Scientist: The target is ferredoxin from Teredinibacter turnerae: MAKAQLTFKDIDLTLTVPVGVRVIEISDKLGSGIIYGCREGDCGTCLMKVDEGWSNLSTISVVEDKILRENSAGKHHRLACQAQVLGDVTVSPA

The starting minibinder is: SSNVSLEELIELFNKALNEFGYETEDEFYNNAAAAAYAIALKIMGDREKAKKALKEMKKYIKELKKGEKKSIEEIIKEMAEALLEILRRLA

Backbone model:
């Protein structure tokens, strides 16, 4: 089974997670409040910064891209509800 | 604050570790630290206190890894004991 390391930089916590898992799924398992924001992919409040491993996240879909632009997201921002972990990655709240 | 028991903490650690899964010692301890954070947050309802609990728990895990080899069950009990002490102090 393929696995990757997901790091939440703001709390200095690293987990080994299954490849393909969405970041929000792990945040939910750790309890609401690790990454603030809406858990639905349509409001943009699950915005997170990708500190390391940008290329290790799933490709940005048309839907996610639209929401990122509507929320004036920075260059290395993703939606935790959309981004799937494919390799080692470090994230923090936006 | 709630009065959490050692038995409840052991159960919570076991549940979290089974849910995350692990194959290596490093994976086990990373997931145990994550479990400690999640448990602390659930019990205290305070993100900053949960972060402090995680920091202390990571120090404990580092020392635990230096000790004699123990069964998984014994390690979980010891981590639960440590977390219980941390939660009582931070409450």
């Amino acid at each position: 089974m393929a696995k990757a390391q997901l790091t939440f930089k703001d709390i200095d916590l690293t987990l080994t997670v299954p490849v393909g898992v969405r970041v929000i799924e792990i945040s939910d398992k750790l309890g609401s409040g690790i990454i603030y924001g809406c858990r639905e992919g349509d409001c943009g409040t699950c915005l997170m910064k990708v500190d390391e491993g940008w290329s290790n996240l799933s490709t940005i879909s048309v839907v996610e891209d639209k929401i990122l632009r509507e929320n004036s997201a920075g260059k290395h921002h993703r939606l935790a509800c959309q981004a799937q972990v494919l390799g080692d990655v470090t994230v923090s709240p936006a | 604050s709630s009065n959490v028991s050692l038995e409840e903490l052991i159960e919570l650690f076991n549940k979290a570790l089974n849910e995350f899964g692990y194959e290596t010692e490093d994976e086990f301890y990373n997931n145990a630290a994550a479990a400690a954070y999640a448990i602390a947050l659930k019990i205290m309802g305070d993100r900053e206190k949960a972060k402090k609990a995680l920091k202390e728990m990571k120090k404990y895990i580092k020392e635990l890894k230096k000790g004699e080899k123990k069964s998984i069950e014994e390690i979980i009990k010891e981590m639960a004991e440590a977390l219980l002490e941390i939660l009582r102090r931070l409450a």

All structures and binding effects here are computed estimates, untested by experiment.

The first step is Arg47→Lys in the binder's helix 3. What happens?

Colleague: Arg47 forms a salt bridge with target Asp10 and hydrogen bonds to the backbone of Gly33 and Ile34. The substitution is predicted to be neutral, so the starting design remains the parent. Lysine keeps only the salt bridge, suggesting those backbone bonds are dispensable.

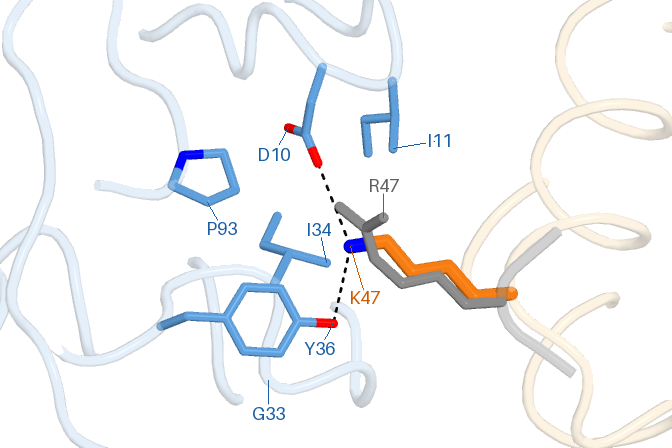
Arg47→Lys near target Asp10, Gly33 and Ile34, with the old side chain gray, the new one orange and target residues blue. In every panel, a dashed line is a polar contact in that particular model; some don't hold up in repeat predictions, and the text doesn't count them.

Scientist: What about Ala34→Arg with Arg47→Gln?

Colleague: Ala34, in helix 2, rests against target Leu13 and Leu15, while Arg47 pairs with Asp10. This variant badly underperforms in silico, with no reliable placement on the target. A long, charged side chain probably suits those leucines poorly, though neither substitution is isolated.

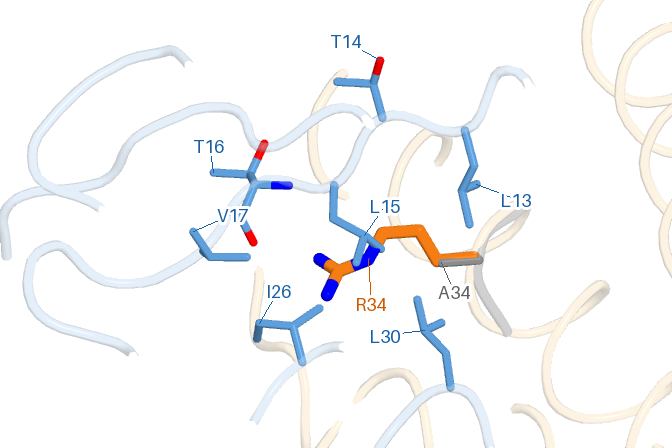
Ala34→Arg, overlaid on the parent's pose, near target Leu13 and Leu15.

Scientist: And Glu23→Val, Ala33→Phe, Arg47→Tyr and Lys51→Met?

Colleague: Glu23 and Arg47 pair with target Lys3 and Asp10, Ala33 grazes Leu13, and Lys51 lies against Ile11. The set is predicted to be deleterious. Tyr47 contacts target Ser32, Gly33 and Ile35, while Phe33 and Met51 preserve the earlier contacts. Losing both salt bridges may be the cost.

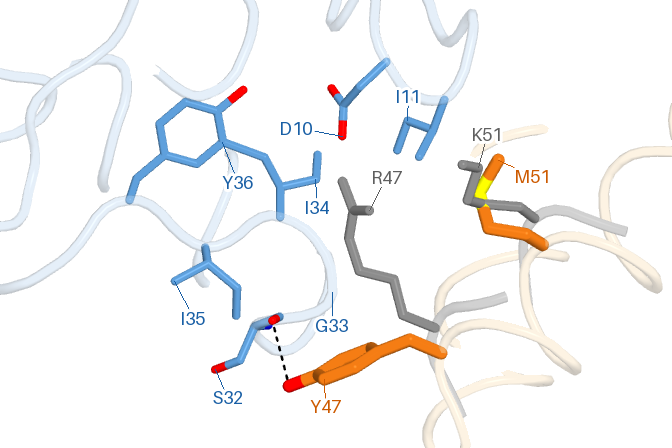
Arg47→Tyr and Lys51→Met near target Asp10, Ile11 and Ser32.

Scientist: How do Lys51→Leu and Leu54→Arg fare?

Colleague: Both original residues touch target Ile11, and Leu54 also meets Leu13. The prediction is strongly deleterious, and no dependable pose emerges. Bringing charge into that hydrophobic contact is a plausible cause.

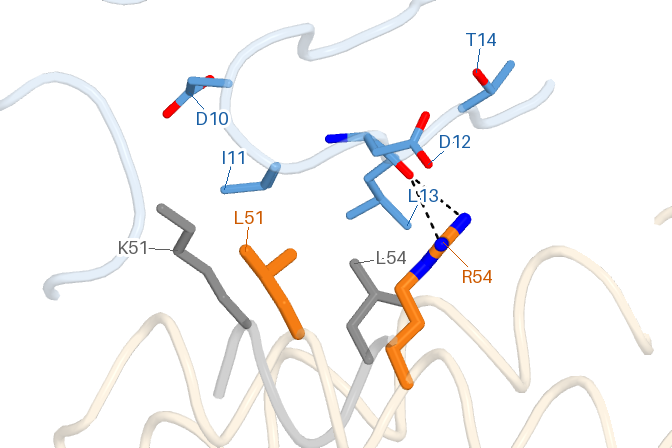
Lys51→Leu and Leu54→Arg near target Ile11 and Leu13.

Scientist: What of Ala34→Leu with Leu54→Ala?

Colleague: Both positions contact target Leu13, with Ala34 also on Leu15 and Leu54 on Ile11. The pair underperforms severely in silico, leaving the binding geometry uncertain. It may crowd one spot while hollowing out another.

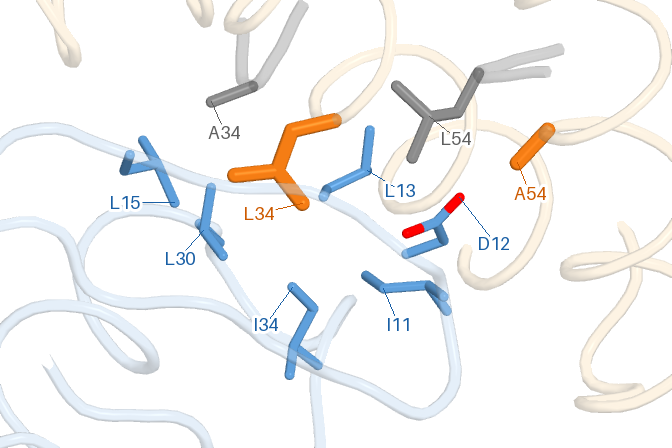
Ala34→Leu and Leu54→Ala near target Ile11, Leu13 and Leu15.

Scientist: Next, Glu23→Tyr and Asn30→Phe?

Colleague: Glu23, in a loop, pairs with target Lys3; Asn30, in helix 2, skims the target's strands at Gln5 and Leu13 through Thr16. This step is predicted to be deleterious. Phe30 settles against Gln5 and Thr14, and Tyr23 against Lys3, but binder positions 23 and 27 both lose their salt bridges to that lysine. That may outweigh the added packing.

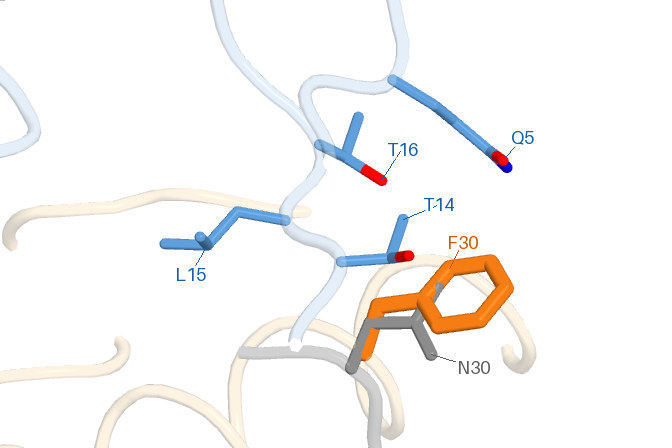
Asn30→Phe near target Gln5 and Thr14.

Scientist: And Asn30→Met alone?

Colleague: It replaces the same loosely touching asparagine, and it outperforms the parent in silico, so it carries forward. Met30 lies against target Thr14, and binder Phe20 gains contact with Leu15. A flexible, nonpolar side chain probably covers this strand surface better.

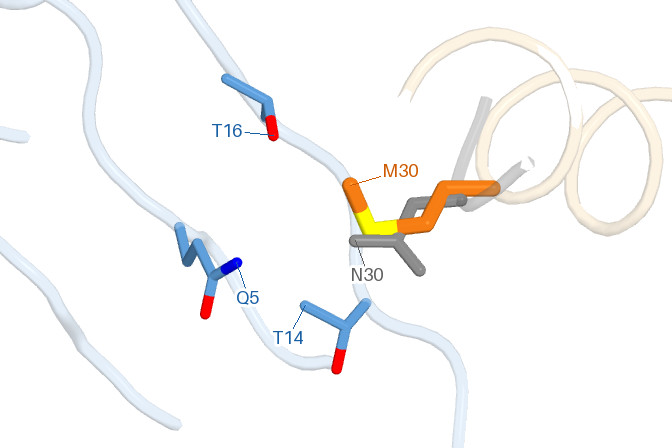
Asn30→Met near target Gln5, Thr14 and Thr16.

Scientist: What do Ala16→Phe and Lys42→Arg do?

Colleague: Neither original residue touches the target consistently. The pair is predicted to be beneficial and joins the parent. Phe16 only brushes target Lys29, and Arg42 makes no lasting contact. Elsewhere, binder Met30 reaches target Leu15 and binder Asn31 hydrogen bonds to Thr16, so the effect may be indirect.

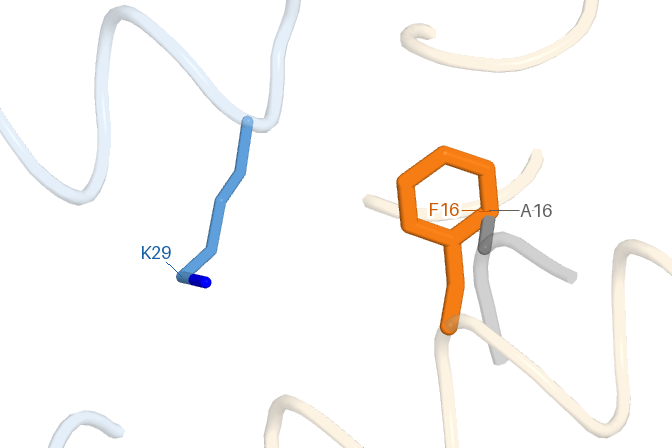
Ala16→Phe near target Lys29.

Scientist: Then Glu19→Leu, Glu27→Gln, Tyr37→Phe and Lys58→Glu?

Colleague: Glu19 grazes target Lys29, Glu27 and Lys58 pair with target Lys3 and Asp12, and Tyr37 covers Ile11 and Leu13. The prediction is neutral, and the parent stays. Both salt bridges disappear, but Leu19 leans on target Lys29 and Phe37 adds Leu30, perhaps compensating.

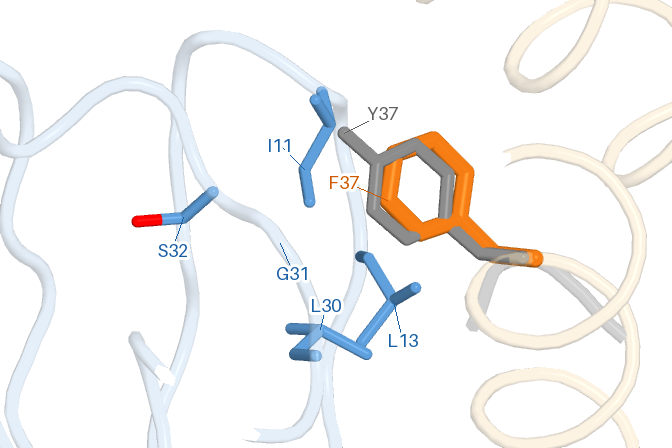
Tyr37→Phe near target Ile11, Leu13 and Leu30.

Scientist: What about Glu19→Pro, Phe20→Asp, Tyr22→Glu and Ala34→Leu?

Colleague: Glu19 and Tyr22 lightly touch target Lys29 and Lys3, Phe20 sits on Leu15 and Lys29, and Ala34 on Leu13 and Leu15. In silico, the variant greatly underperforms. Leu34 retains its neighbors, but the pose shifts and the other substituted positions disengage. Lost aromatic packing, proline in helix 1 and bulk at 34 could all contribute.

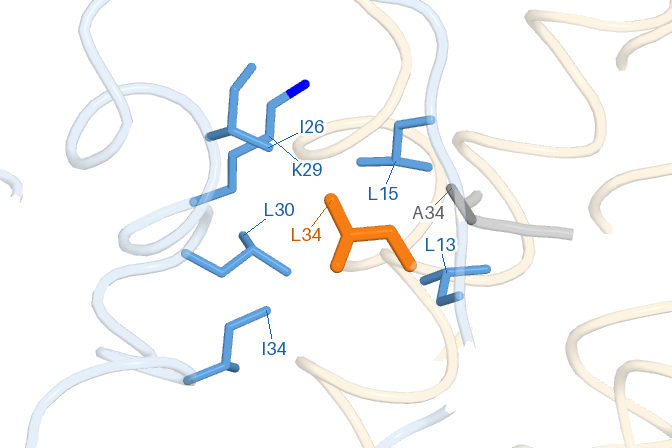
Ala34→Leu near target Leu13, Leu15 and Leu30.

Scientist: And Tyr60→Val with Gly67→Glu?

Colleague: Neither position has a stable target contact. The step is predicted to be neutral and is not retained. The replacements also stay off the interface, which probably explains it.

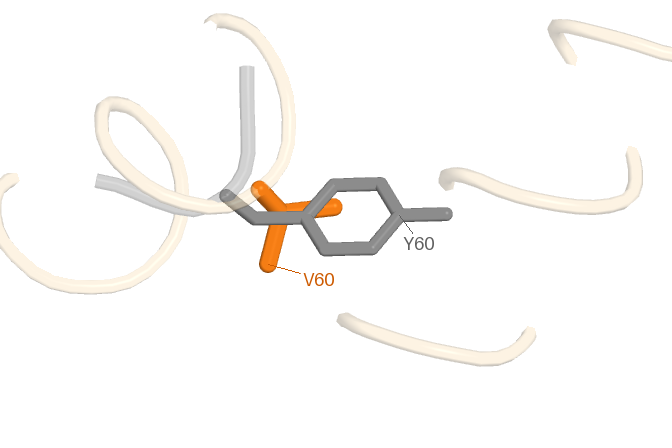
Tyr60→Val, with no target residue close enough to draw.

Scientist: How about Glu19→Asp, Tyr37→Ala, Lys51→Glu and Leu54→Met?

Colleague: Glu19 skims target Lys29, while the others together cover Ile11 and Leu13. This combination is predicted to be highly deleterious. Ala37 keeps only Leu13, Glu51 scarcely reaches Ile11, and Met54 trades Leu13 for Ile11. Thinner coverage of that hydrophobic patch is a likely reason.

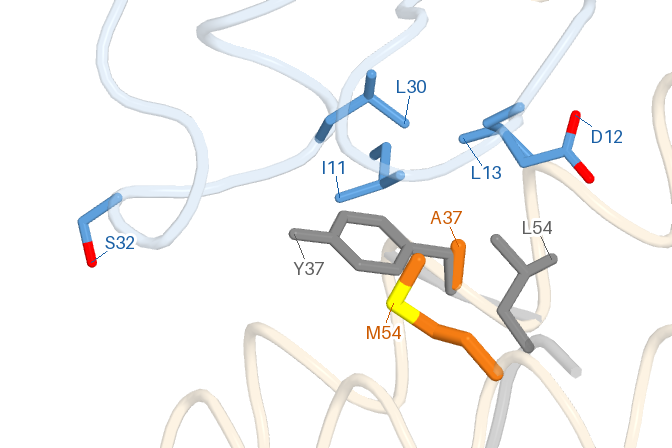
Tyr37→Ala and Leu54→Met near target Ile11 and Leu13.

Scientist: What does the reversal Met30→Asn show?

Colleague: Met30 now contacts target Gln5, Thr14 and Leu15. The reversal underperforms in silico. Asparagine merely grazes them, and binder Asn31 loses a hydrogen bond to target Thr16, supporting the idea that methionine helps seat helix 2.

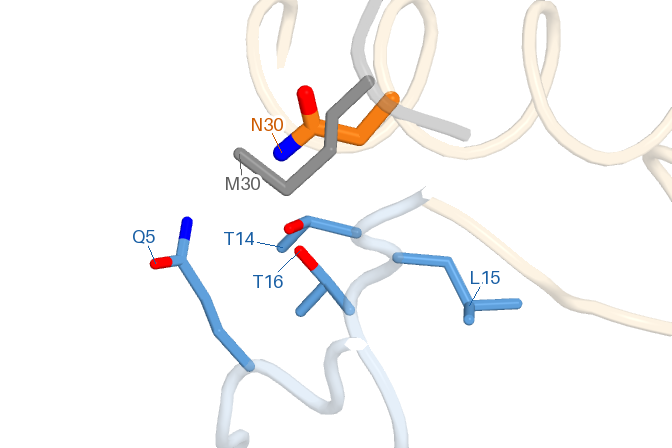
Met30→Asn near target Gln5, Thr14 and Leu15.

Scientist: And Glu23→Thr with Ala34→Glu?

Colleague: Glu23 now only brushes target Met1 and Lys3, and Ala34 still faces Leu13 and Leu15. The predicted effect is severely deleterious, with no trustworthy pose. Burying a carboxylate against leucines would probably be costly.

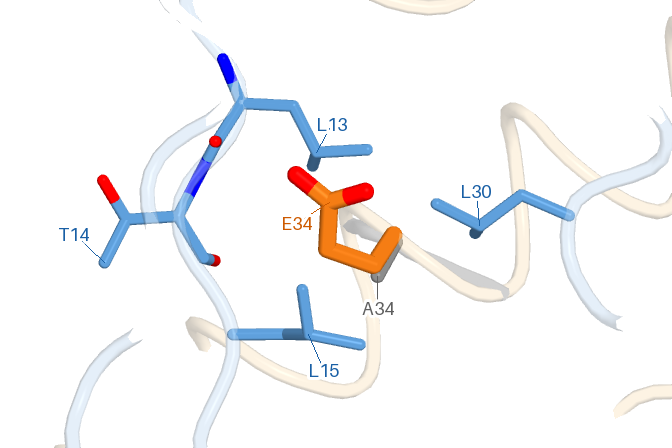
Ala34→Glu, overlaid on the parent's pose, near target Leu13 and Leu15.

Scientist: What follows from Glu19→Asp, Glu23→Gln, Ala38→Glu and Lys58→Glu?

Colleague: The original glutamates make only glancing contacts, Ala38 rests on target Leu30, and Lys58 bonds to Asp12. The set underperforms by a wide margin in silico and cannot be placed reliably. Lys58→Glu also appears in a neutral step, so suspicion falls more on charge at 38, without proof.

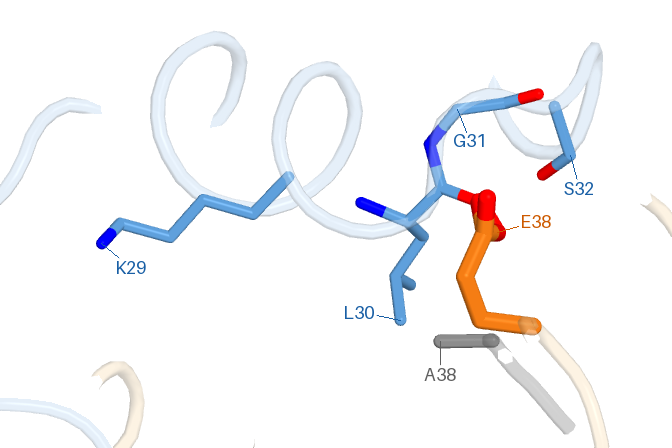
Ala38→Glu near target Lys29, Leu30 and Gly31.

Scientist: And Glu27→Asp, Ala32→Ser, Leu41→Asn and Glu63→Arg?

Colleague: Glu27 pairs with target Lys3 and touches Thr16, Leu41 lies on Gly31, and the others lack steady contacts. The step is predicted to be beneficial, and all four are kept. Asp27 hydrogen bonds to target Thr16, Asn41 to the backbone of Leu30 and Gly31, and binder Tyr37 to that of Gly31. Ser32 and Arg63 remain unengaged. Better polar pairing may explain the gain, though no single substitution can take credit.

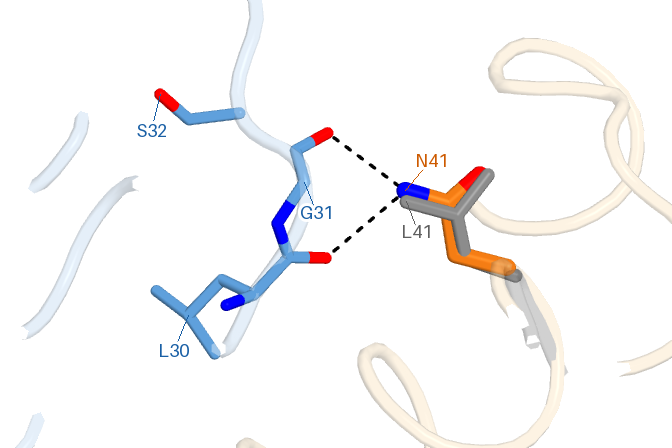
Leu41→Asn near target Leu30, Gly31 and Ser32.

Scientist: Which design is best overall?

Colleague: This last one, which far outperforms the start in silico and has a confidently modeled interface. It carries Ala16→Phe, Glu27→Asp, Asn30→Met, Ala32→Ser, Leu41→Asn, Lys42→Arg and Glu63→Arg: SSNVSLEELIELFNKFLNEFGYETEDDFYMNSAAAAYAIANRIMGDREKAKKALKEMKKYIKRLKKGEKKSIEEIIKEMAEALLEILRRLA

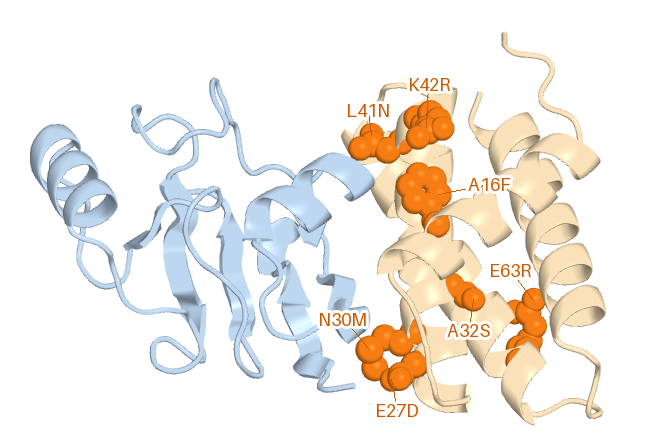
The final complex, with the target pale blue, the binder pale orange and side chains changed from the start as orange spheres.

Scientist: So what does this target want from a binder?

Colleague: The predictions favor nonpolar coverage of target Ile11, Leu13, Leu15 and Leu30. On the binder, that means small alanines at 34 and 38, aromatics at 20 and 37, and leucine at 54. Methionine at 30, against the target's strands, has the clearest support, because it is isolated in both directions.

Around that core, the favored design uses Asp27 and Asn31 to hydrogen bond with target Thr16, and Asn41 to meet the backbone of target Leu30 and Gly31. Binder Lys58 pairs with target Asp12, although that bridge seems replaceable, and position 47 accepts arginine or lysine.

The cautions are inferred from combined substitutions: avoid bulk at binder position 34, charge at 20, 34, 38 or 54, and trimming 37 or 54 to alanine.